Side-chain substitutions in an antibody Fv against a VapC toxin

The target is a type II toxin-antitoxin system VapC family toxin from Nevskiaceae: MSVRYLLDTHVAVWAAVGDPRLKKGTRKRLLDPANTLFLSAVSLQEIAIKFAQPNRGDPLPFSATEALRIFTEMGCAFVDIRPVHAAGVEDLPALHADPFDRLLLAQARCEGLTLLTADTKLLAYGHGVIAA

The starting Fv, with its heavy and light chains each numbered sequentially: VH: EVKLHQSGAELVNPGASVKISCKAPGYIFDGLIIEWVKQRPGHGLEWIGEILLLLGKTNYNEKFKDKATFTADTSSNTAYMQLSSLTSDDSAVYYCAKYKLSYWGQGTTVTVSS VL: DIELTQSPSSMYASLGERVTITCKASQDVYKNLNWFQQKPGKSPKTLIYHTDYLIDGVPSRFSGSGSGQDYSLIISSLEFEDMGIYYCLQSSKFPYTFGGGTKLELK

A model of the two together, with the target as the first chain:
Amino acid sequence: MSVRYLLDTHVAVWAAVGDPRLKKGTRKRLLDPANTLFLSAVSLQEIAIKFAQPNRGDPLPFSATEALRIFTEMGCAFVDIRPVHAAGVEDLPALHADPFDRLLLAQARCEGLTLLTADTKLLAYGHGVIAA
Amino acid sequence: EVKLHQSGAELVNPGASVKISCKAPGYIFDGLIIEWVKQRPGHGLEWIGEILLLLGKTNYNEKFKDKATFTADTSSNTAYMQLSSLTSDDSAVYYCAKYKLSYWGQGTTVTVSS
Amino acid sequence: DIELTQSPSSMYASLGERVTITCKASQDVYKNLNWFQQKPGKSPKTLIYHTDYLIDGVPSRFSGSGSGQDYSLIISSLEFEDMGIYYCLQSSKFPYTFGGGTKLELK
């Protein structure tokens, strides 16, 4: 019944800004107090990088420092990056090239978290990955 | 069905202030940004500005920065817009919205008597 | 401010007809162009987000397209319930701005 979710960066941002691309069922999972929500420090770095990029037609409405406050107040626990997470990336099949996403998946597997993602390439890894 | 609930109609005197509430009974995972919109006959729709609830961060249309003030009570998921120094030009229907999700308040009619 | 020009300002159309409403921005809005419907006495309803993303519950006869400065809302086969006023909104740059509206009436 209870699940320990690791949110990918897009899912976390979509939840905060009310983006309709986040499915209604996923919003219910995030709302369920039986579930525990995690966000990786990698996602804050990804936000920082994207926030610094000039207007690309999909700007982020908050900085990484603002995101840290937002997600803390939303009740997310943060996952630090540990050497075993970084090394664990090499054990992943070459189905996905994005280094941020590969690290998130490695963290989820190491920490026993269920990765909640909108990326169809990450869904191909199967076990422990759920569509957002 | 109305996902945002606004306070009722206001009949007010020129020079007065009014404070419109917008209750968002959804959870924080239904988005944090509340937009405020003005609608007058003959003037269409105008974006007044927005507030990001948990941060209290505001962005105002320059036209309205001396007219409208946004606040929020995060514990009750309620946003507020205060309109000050009211004139007949402020008579309009005012909406709050999480427009990306199609959550629109029912509107609050403000009528400034002459 | 980015000015949005909707065309036409009003139109009559028959049931089953294909309807196209256009919205031209004074500068590139990078696909941050949204469409709303408003019926008399009611709040607006969001139809389309970010040029072409159809909001849940909106009939599939509605679609959007465009890029740069030029955007369109298309109703593939008009139904009676589609009468009302349609607005575009750019959400690319503050202040966000609406188009002037297109009133759609039954012929």

All structures and binding effects here are predicted by computation, not measured in a laboratory.

1. Should the binder carry heavy-chain Ser102Tyr and light-chain Lys31Asp, its affinity for the target is predicted to rise. Heavy-chain Ser102, in CDR-H3, has no stable partner, whereas the much larger tyrosine reaches target Pro20, and aromatic rings generally sit well against proline. Light-chain position 31, in CDR-L1, makes no lasting contact as either residue. Elsewhere, heavy-chain Leu101 lets go of target Gly18 and Pro20, heavy-chain Leu54 settles against target Ile70 and Glu73, and heavy-chain Tyr99 meets target Val17. The new ring is the more visible explanation, but the two substitutions cannot be separated. Both are carried forward, and this variant becomes the parent.

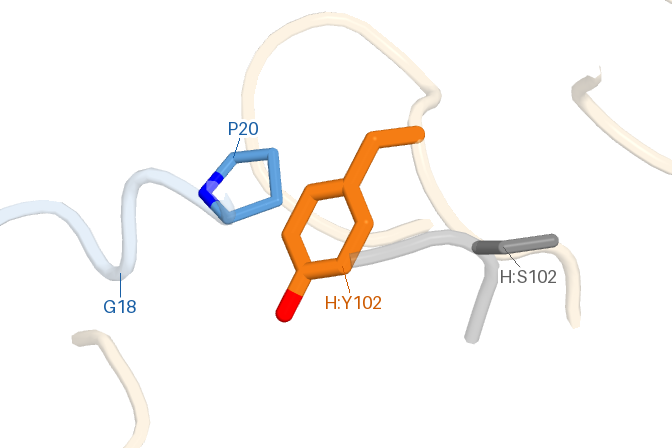
Heavy-chain Ser102Tyr beside target Gly18 and Pro20, with the old binder laid onto the new pose, the old side chain gray, the new one orange and target residues blue. These views use one predicted model apiece and draw its polar contacts as dashes; some don't hold up in repeat predictions, and the text doesn't count them.

2. Heavy-chain Leu52Arg appears to compromise predicted binding. In the parent, this CDR-H2 leucine lies against Ile70 on a target helix. Arginine gives that up for a hydrogen bond to the backbone of target Pro61. CDR-H1 also loosens: heavy-chain Phe29 loses target Arg27 and Leu37, and heavy-chain Leu32 no longer rests on target Ala16. The polar bond seems a poor exchange for a well-fitted hydrophobic contact, and the leucine stays.

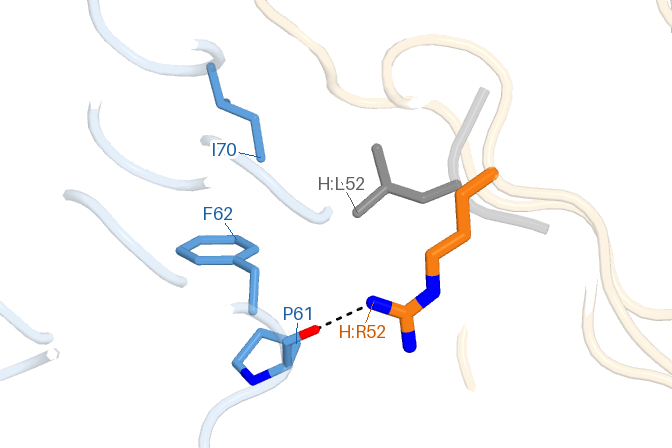
Heavy-chain Leu52Arg with target Pro61, Phe62 and Ile70.

3. This variant puts heavy-chain Lys100Thr and light-chain Tyr49Phe on the binder; computed affinity falls far below the parent's. Heavy-chain Lys100, in CDR-H3, only grazes target Asp58, and threonine finds no regular partner. At light-chain framework position 49, phenylalanine keeps the ring against target Asp19, Pro20 and Arg21, but lacks the hydroxyl that hydrogen-bonds to Asp19. Light-chain Tyr53 also loses its packing against target Pro20. The missing hydroxyl is a plausible cost, though so is the missing positive charge. Neither substitution is kept.

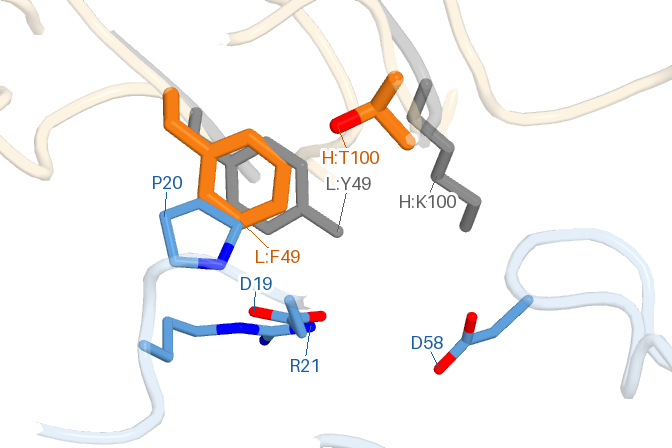
Light-chain Tyr49Phe and heavy-chain Lys100Thr with target Asp19, Pro20, Arg21 and Asp58.

4. With light-chain Tyr53Lys, modelled binding comes out much weaker than for the parent. This CDR-L2 tyrosine covers target Pro20 and Arg21 and hydrogen-bonds to the Pro20 backbone; lysine holds none of these contacts. The pose shifts, breaking the hydrogen bonds from light-chain Tyr49 to target Asp19 and from the heavy-chain Phe29 backbone to target Arg27. A flexible cation is probably ill suited to replace a flat ring beside an arginine, and the spread of the losses suggests that the tyrosine helps set the docking orientation. It is retained.

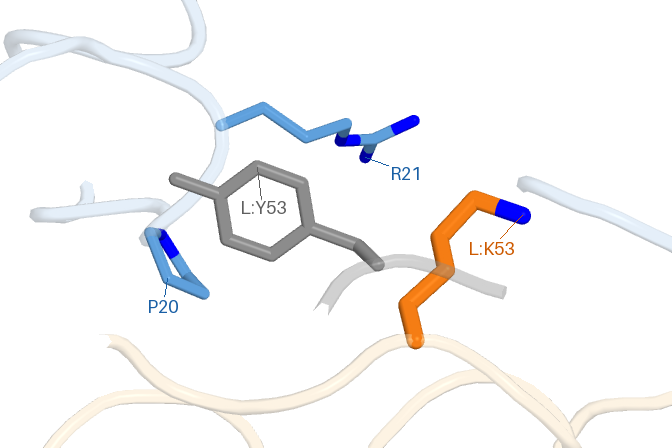
Light-chain Tyr53Lys with target Pro20 and Arg21.

5. The variant with heavy-chain Tyr99Thr and light-chain Ser92Asn is predicted to grip the target more loosely than the parent does. In CDR-H3, the tyrosine's contact with target Val17 gives way to threonine contacts with target Gly18 and Pro20, while heavy-chain Tyr102 comes off that proline. In CDR-L3, asparagine still touches target Gly57 but loses the serine's hydrogen bond to its backbone. Gains elsewhere, including a salt bridge from heavy-chain Asp30 to target Arg27, do not compensate. Either the lost ring or the lost hydrogen bond could be responsible, and the parent stands.

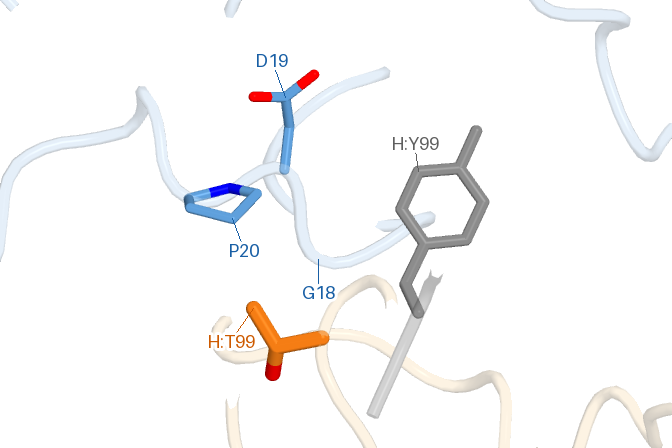
Heavy-chain Tyr99Thr with target Gly18, Asp19 and Pro20, the old binder superposed on the new pose.

6. In the event of heavy-chain Lys100Ile, affinity is expected to decrease. The lysine's glancing contact with target Asp58 disappears, as does the packing of light-chain His50 on target Arg21 and of light-chain Tyr53 on target Pro20. Changed alone, this position matters more than its slight contact would suggest. The lysine may offer longer-range attraction to the aspartate, or CDR-H3 may accommodate beta-branched residues poorly; both readings also fit the threonine in variant 3. The parent keeps its lysine.

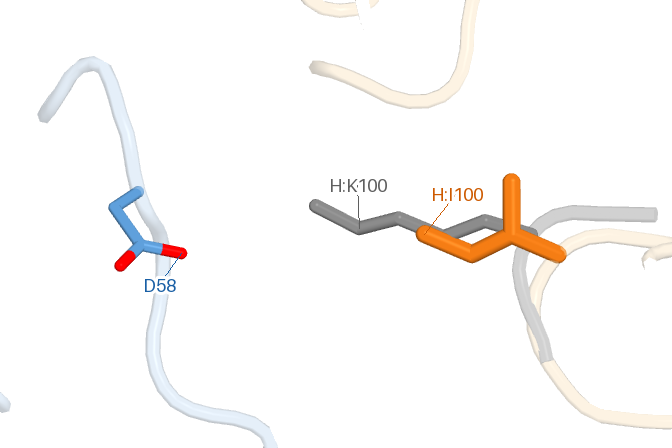
Heavy-chain Lys100Ile with target Asp58.

7. Should the binder carry heavy-chain Leu32Lys and light-chain Tyr30Arg, its affinity is predicted to fall. Heavy-chain Leu32, in CDR-H1, nestles against target Ala16, and their backbones share a hydrogen bond; lysine hardly reaches that alanine. Nearby, heavy-chain Ile28 leaves target Met74 and heavy-chain Phe29 loses its bond to target Arg27. In CDR-L1, arginine trades the tyrosine's contact with target Gly57 for a hydrogen bond to the backbone of target Asn55. Putting a charge against a nonpolar patch is a likely penalty, but the light-chain change may contribute. Both are dropped.

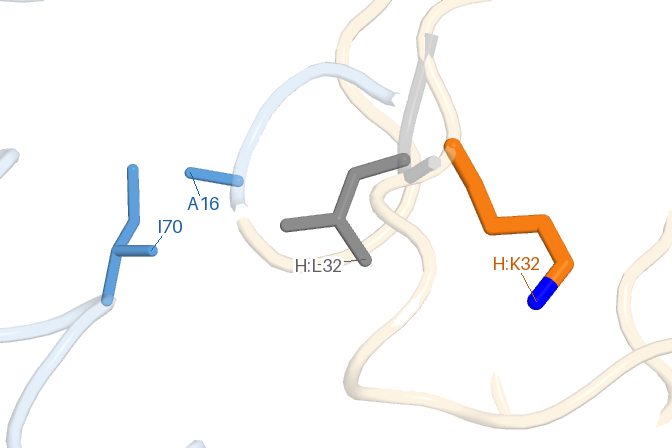
Heavy-chain Leu32Lys with target Ala16 and Ile70.

8. In the modelling, heavy-chain Lys57Arg appears to boost binding. Both residues, in CDR-H2, form a salt bridge with target Glu66 and a hydrogen bond to the backbone of target Pro61. The lysine's additional packing against Glu66 is lost, along with heavy-chain Phe29's contacts to target Arg27, Leu30 and Leu37, so the contacts alone do not explain the gain. Perhaps the broad guanidinium group serves its two acceptors with better geometry than a single amine can. This variant becomes the parent.

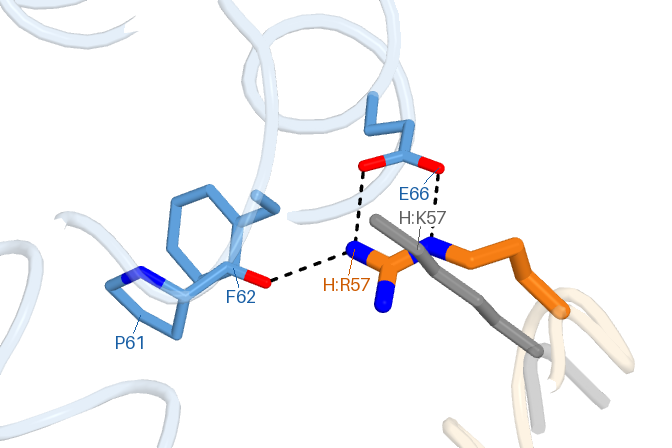
Heavy-chain Lys57Arg with target Pro61, Phe62 and Glu66.

9. This variant places heavy-chain Gly31Thr on the binder; predicted affinity increases relative to the parent. Neither residue at this CDR-H1 position keeps a contact with the target. However, heavy-chain Phe29 gains a backbone-to-backbone hydrogen bond with target Gly18, while heavy-chain Tyr102 stops packing against that glycine. The benefit therefore looks indirect: threonine allows fewer backbone conformations than glycine and may hold the loop in a useful shape. The substitution joins the parent.

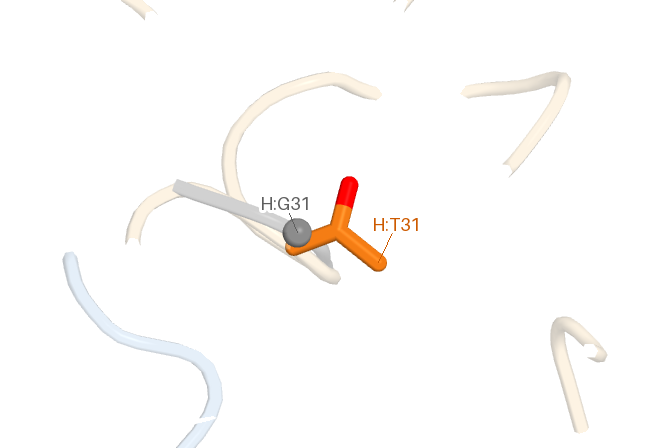
Heavy-chain Gly31Thr, with no target residue near enough to be drawn.

10. With heavy-chain Asp30Gly and Tyr99Gly, computed binding comes out far weaker than for the parent. The first removes a CDR-H1 salt bridge to target Arg27, and the second removes the CDR-H3 ring lying against target Val17 and Pro61. The glycines make backbone hydrogen bonds to target Ala15 and Val17, respectively. Heavy-chain Phe29 also moves from target Ala16, Gly18 and Glu73 to target Leu30 and Leu31. The new bonds probably cannot repay the lost side chains and added flexibility, although each substitution's share is unknown. Neither goes forward.

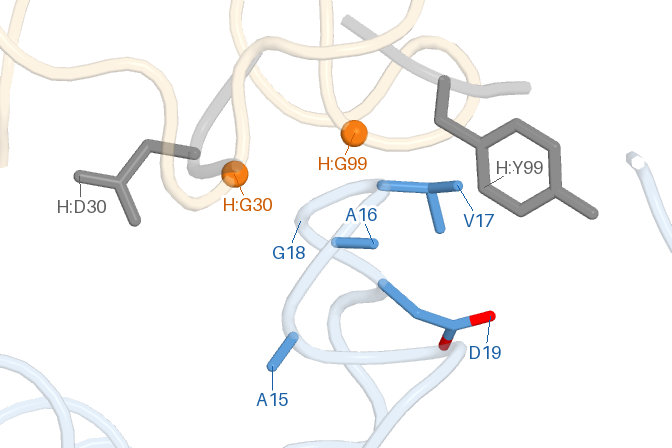
Heavy-chain Tyr99Gly and Asp30Gly with target Ala15 through Asp19, the old binder superposed on the new pose.

11. The heavy-chain Leu52Phe variant's predicted grip on the target is looser than the parent's. Phenylalanine keeps the leucine's contact with target Ile70 and adds target Phe62, which looks attractive locally. Yet heavy-chain Leu32 loses that same isoleucine, and heavy-chain Phe29 loses target Ala16 and its bond to target Gly18. Arginine here also disturbs CDR-H1, so a larger residue, charged or not, may crowd the neighbouring loop. Leucine remains.

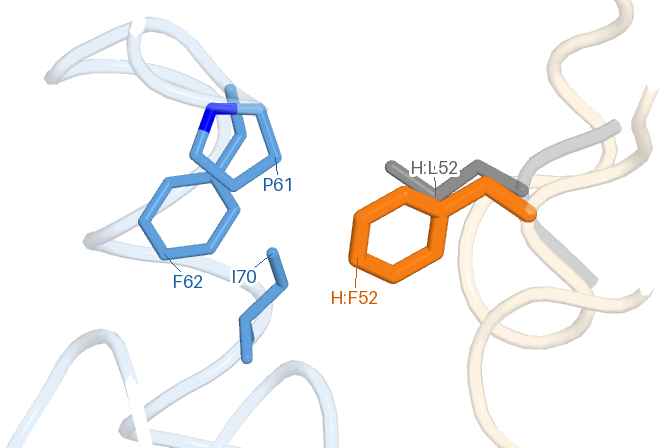
Heavy-chain Leu52Phe with target Pro61, Phe62 and Ile70.

12. Given heavy-chain Tyr99Asp, affinity is expected to drop sharply. Aspartate touches target Gly18 in place of the tyrosine's partners, target Val17 and Pro61. Heavy-chain Leu32 also loses that valine, although heavy-chain Ile33 picks it up, and heavy-chain Phe29 again parts from target Ala16 and Gly18. This single substitution isolates the position's importance. Burying a carboxylate may be costly, but the simplest reading that also fits the threonine and glycine variants is that this nonpolar surface prefers a large ring. The parent is unchanged.

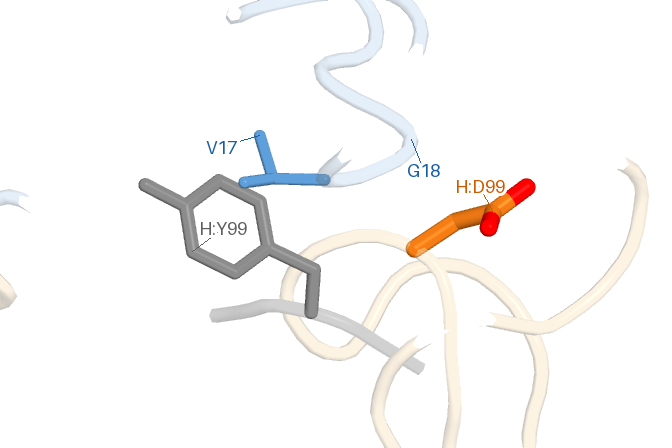
Heavy-chain Tyr99Asp with target Val17 and Gly18, the old binder superposed on the new pose.

13. Should the binder carry heavy-chain Leu32Pro, its modelled affinity will fall. In the current parent, the leucine spans two target helices, touching Ala16 and Val17 on one and Ile70 on the other. Proline keeps the first pair and adds target Gly18, but loses the isoleucine. Heavy-chain Phe29 loses target Ala16 and Gly18, and the salt bridge from heavy-chain Asp30 to target Arg27 breaks. Proline's shorter reach and constrained backbone probably both hurt, and it is not adopted.

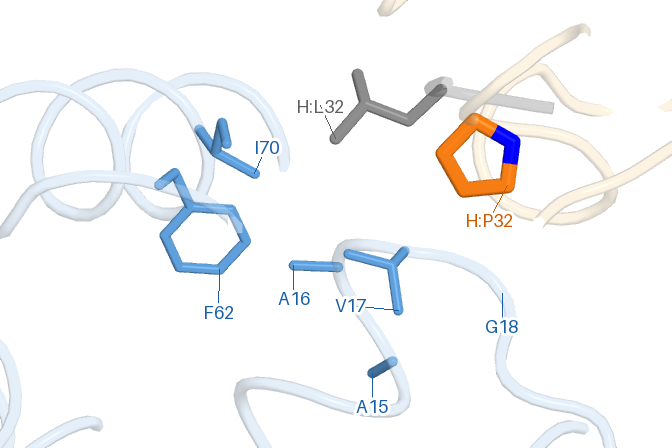
Heavy-chain Leu32Pro with target Ala15 through Gly18, Phe62 and Ile70.

14. Light-chain Tyr49Arg appears to weaken predicted binding. Arginine forms a salt bridge with target Asp19, but gives up the ring's packing across target Asp19, Pro20 and Arg21 and brings a positive charge close to Arg21. Light-chain His50 loses its hold on that target arginine, and heavy-chain Tyr102 switches its hydrogen bond from target Gly18 to Asp19. Repulsion and lost packing seem to outweigh the new ion pair, so the tyrosine stays.

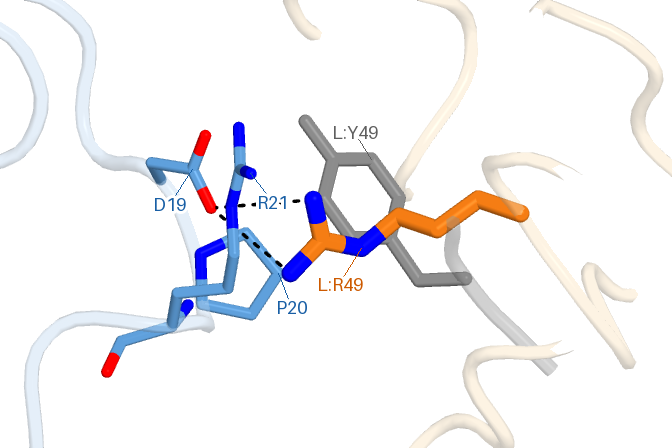
Light-chain Tyr49Arg with target Asp19, Pro20 and Arg21.

The best design overall is variant 9, which carries heavy-chain Gly31Thr, Lys57Arg and Ser102Tyr together with light-chain Lys31Asp. It is predicted to bind far better than the starting Fv, and its interface is modelled with confidence.

Its sequence is: VH: EVKLHQSGAELVNPGASVKISCKAPGYIFDTLIIEWVKQRPGHGLEWIGEILLLLGRTNYNEKFKDKATFTADTSSNTAYMQLSSLTSDDSAVYYCAKYKLYYWGQGTTVTVSS VL: DIELTQSPSSMYASLGERVTITCKASQDVYDNLNWFQQKPGKSPKTLIYHTDYLIDGVPSRFSGSGSGQDYSLIISSLEFEDMGIYYCLQSSKFPYTFGGGTKLELK

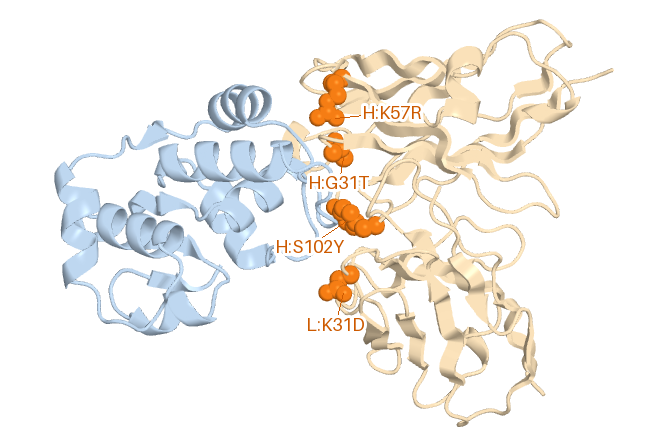
The whole final complex, with the target pale blue, the binder pale orange and the side chains that differ from the start shown as orange spheres.

The predictions favor tyrosines around the target loop from Gly18 to Arg21. Light-chain Tyr49 and Tyr53 and heavy-chain Tyr102 each pack against target Pro20 while hydrogen-bonding to the loop. Positive residues at the two light-chain positions are disfavored, even with target Asp19 available for a salt bridge.

Across target Ala16, Val17, Pro61 and Ile70, they favor nonpolar side chains of the proper size: leucines at heavy-chain positions 32 and 52 and a large ring at heavy-chain position 99, supported by heavy-chain Phe29, Leu54 and Leu55. Charge in this patch, extra bulk at heavy-chain position 52 and proline at heavy-chain position 32 are best avoided.

Around these patches, the predictions prefer arginine at heavy-chain position 57, facing target Glu66, and lysine at heavy-chain position 100, near target Asp58. The best model also pairs heavy-chain Asp30 with target Arg27 and light-chain Asp56 with target Lys24, though neither pair is tested alone. Finally, threonine is favored over glycine at heavy-chain position 31, where it may shape the loop without gripping the target itself.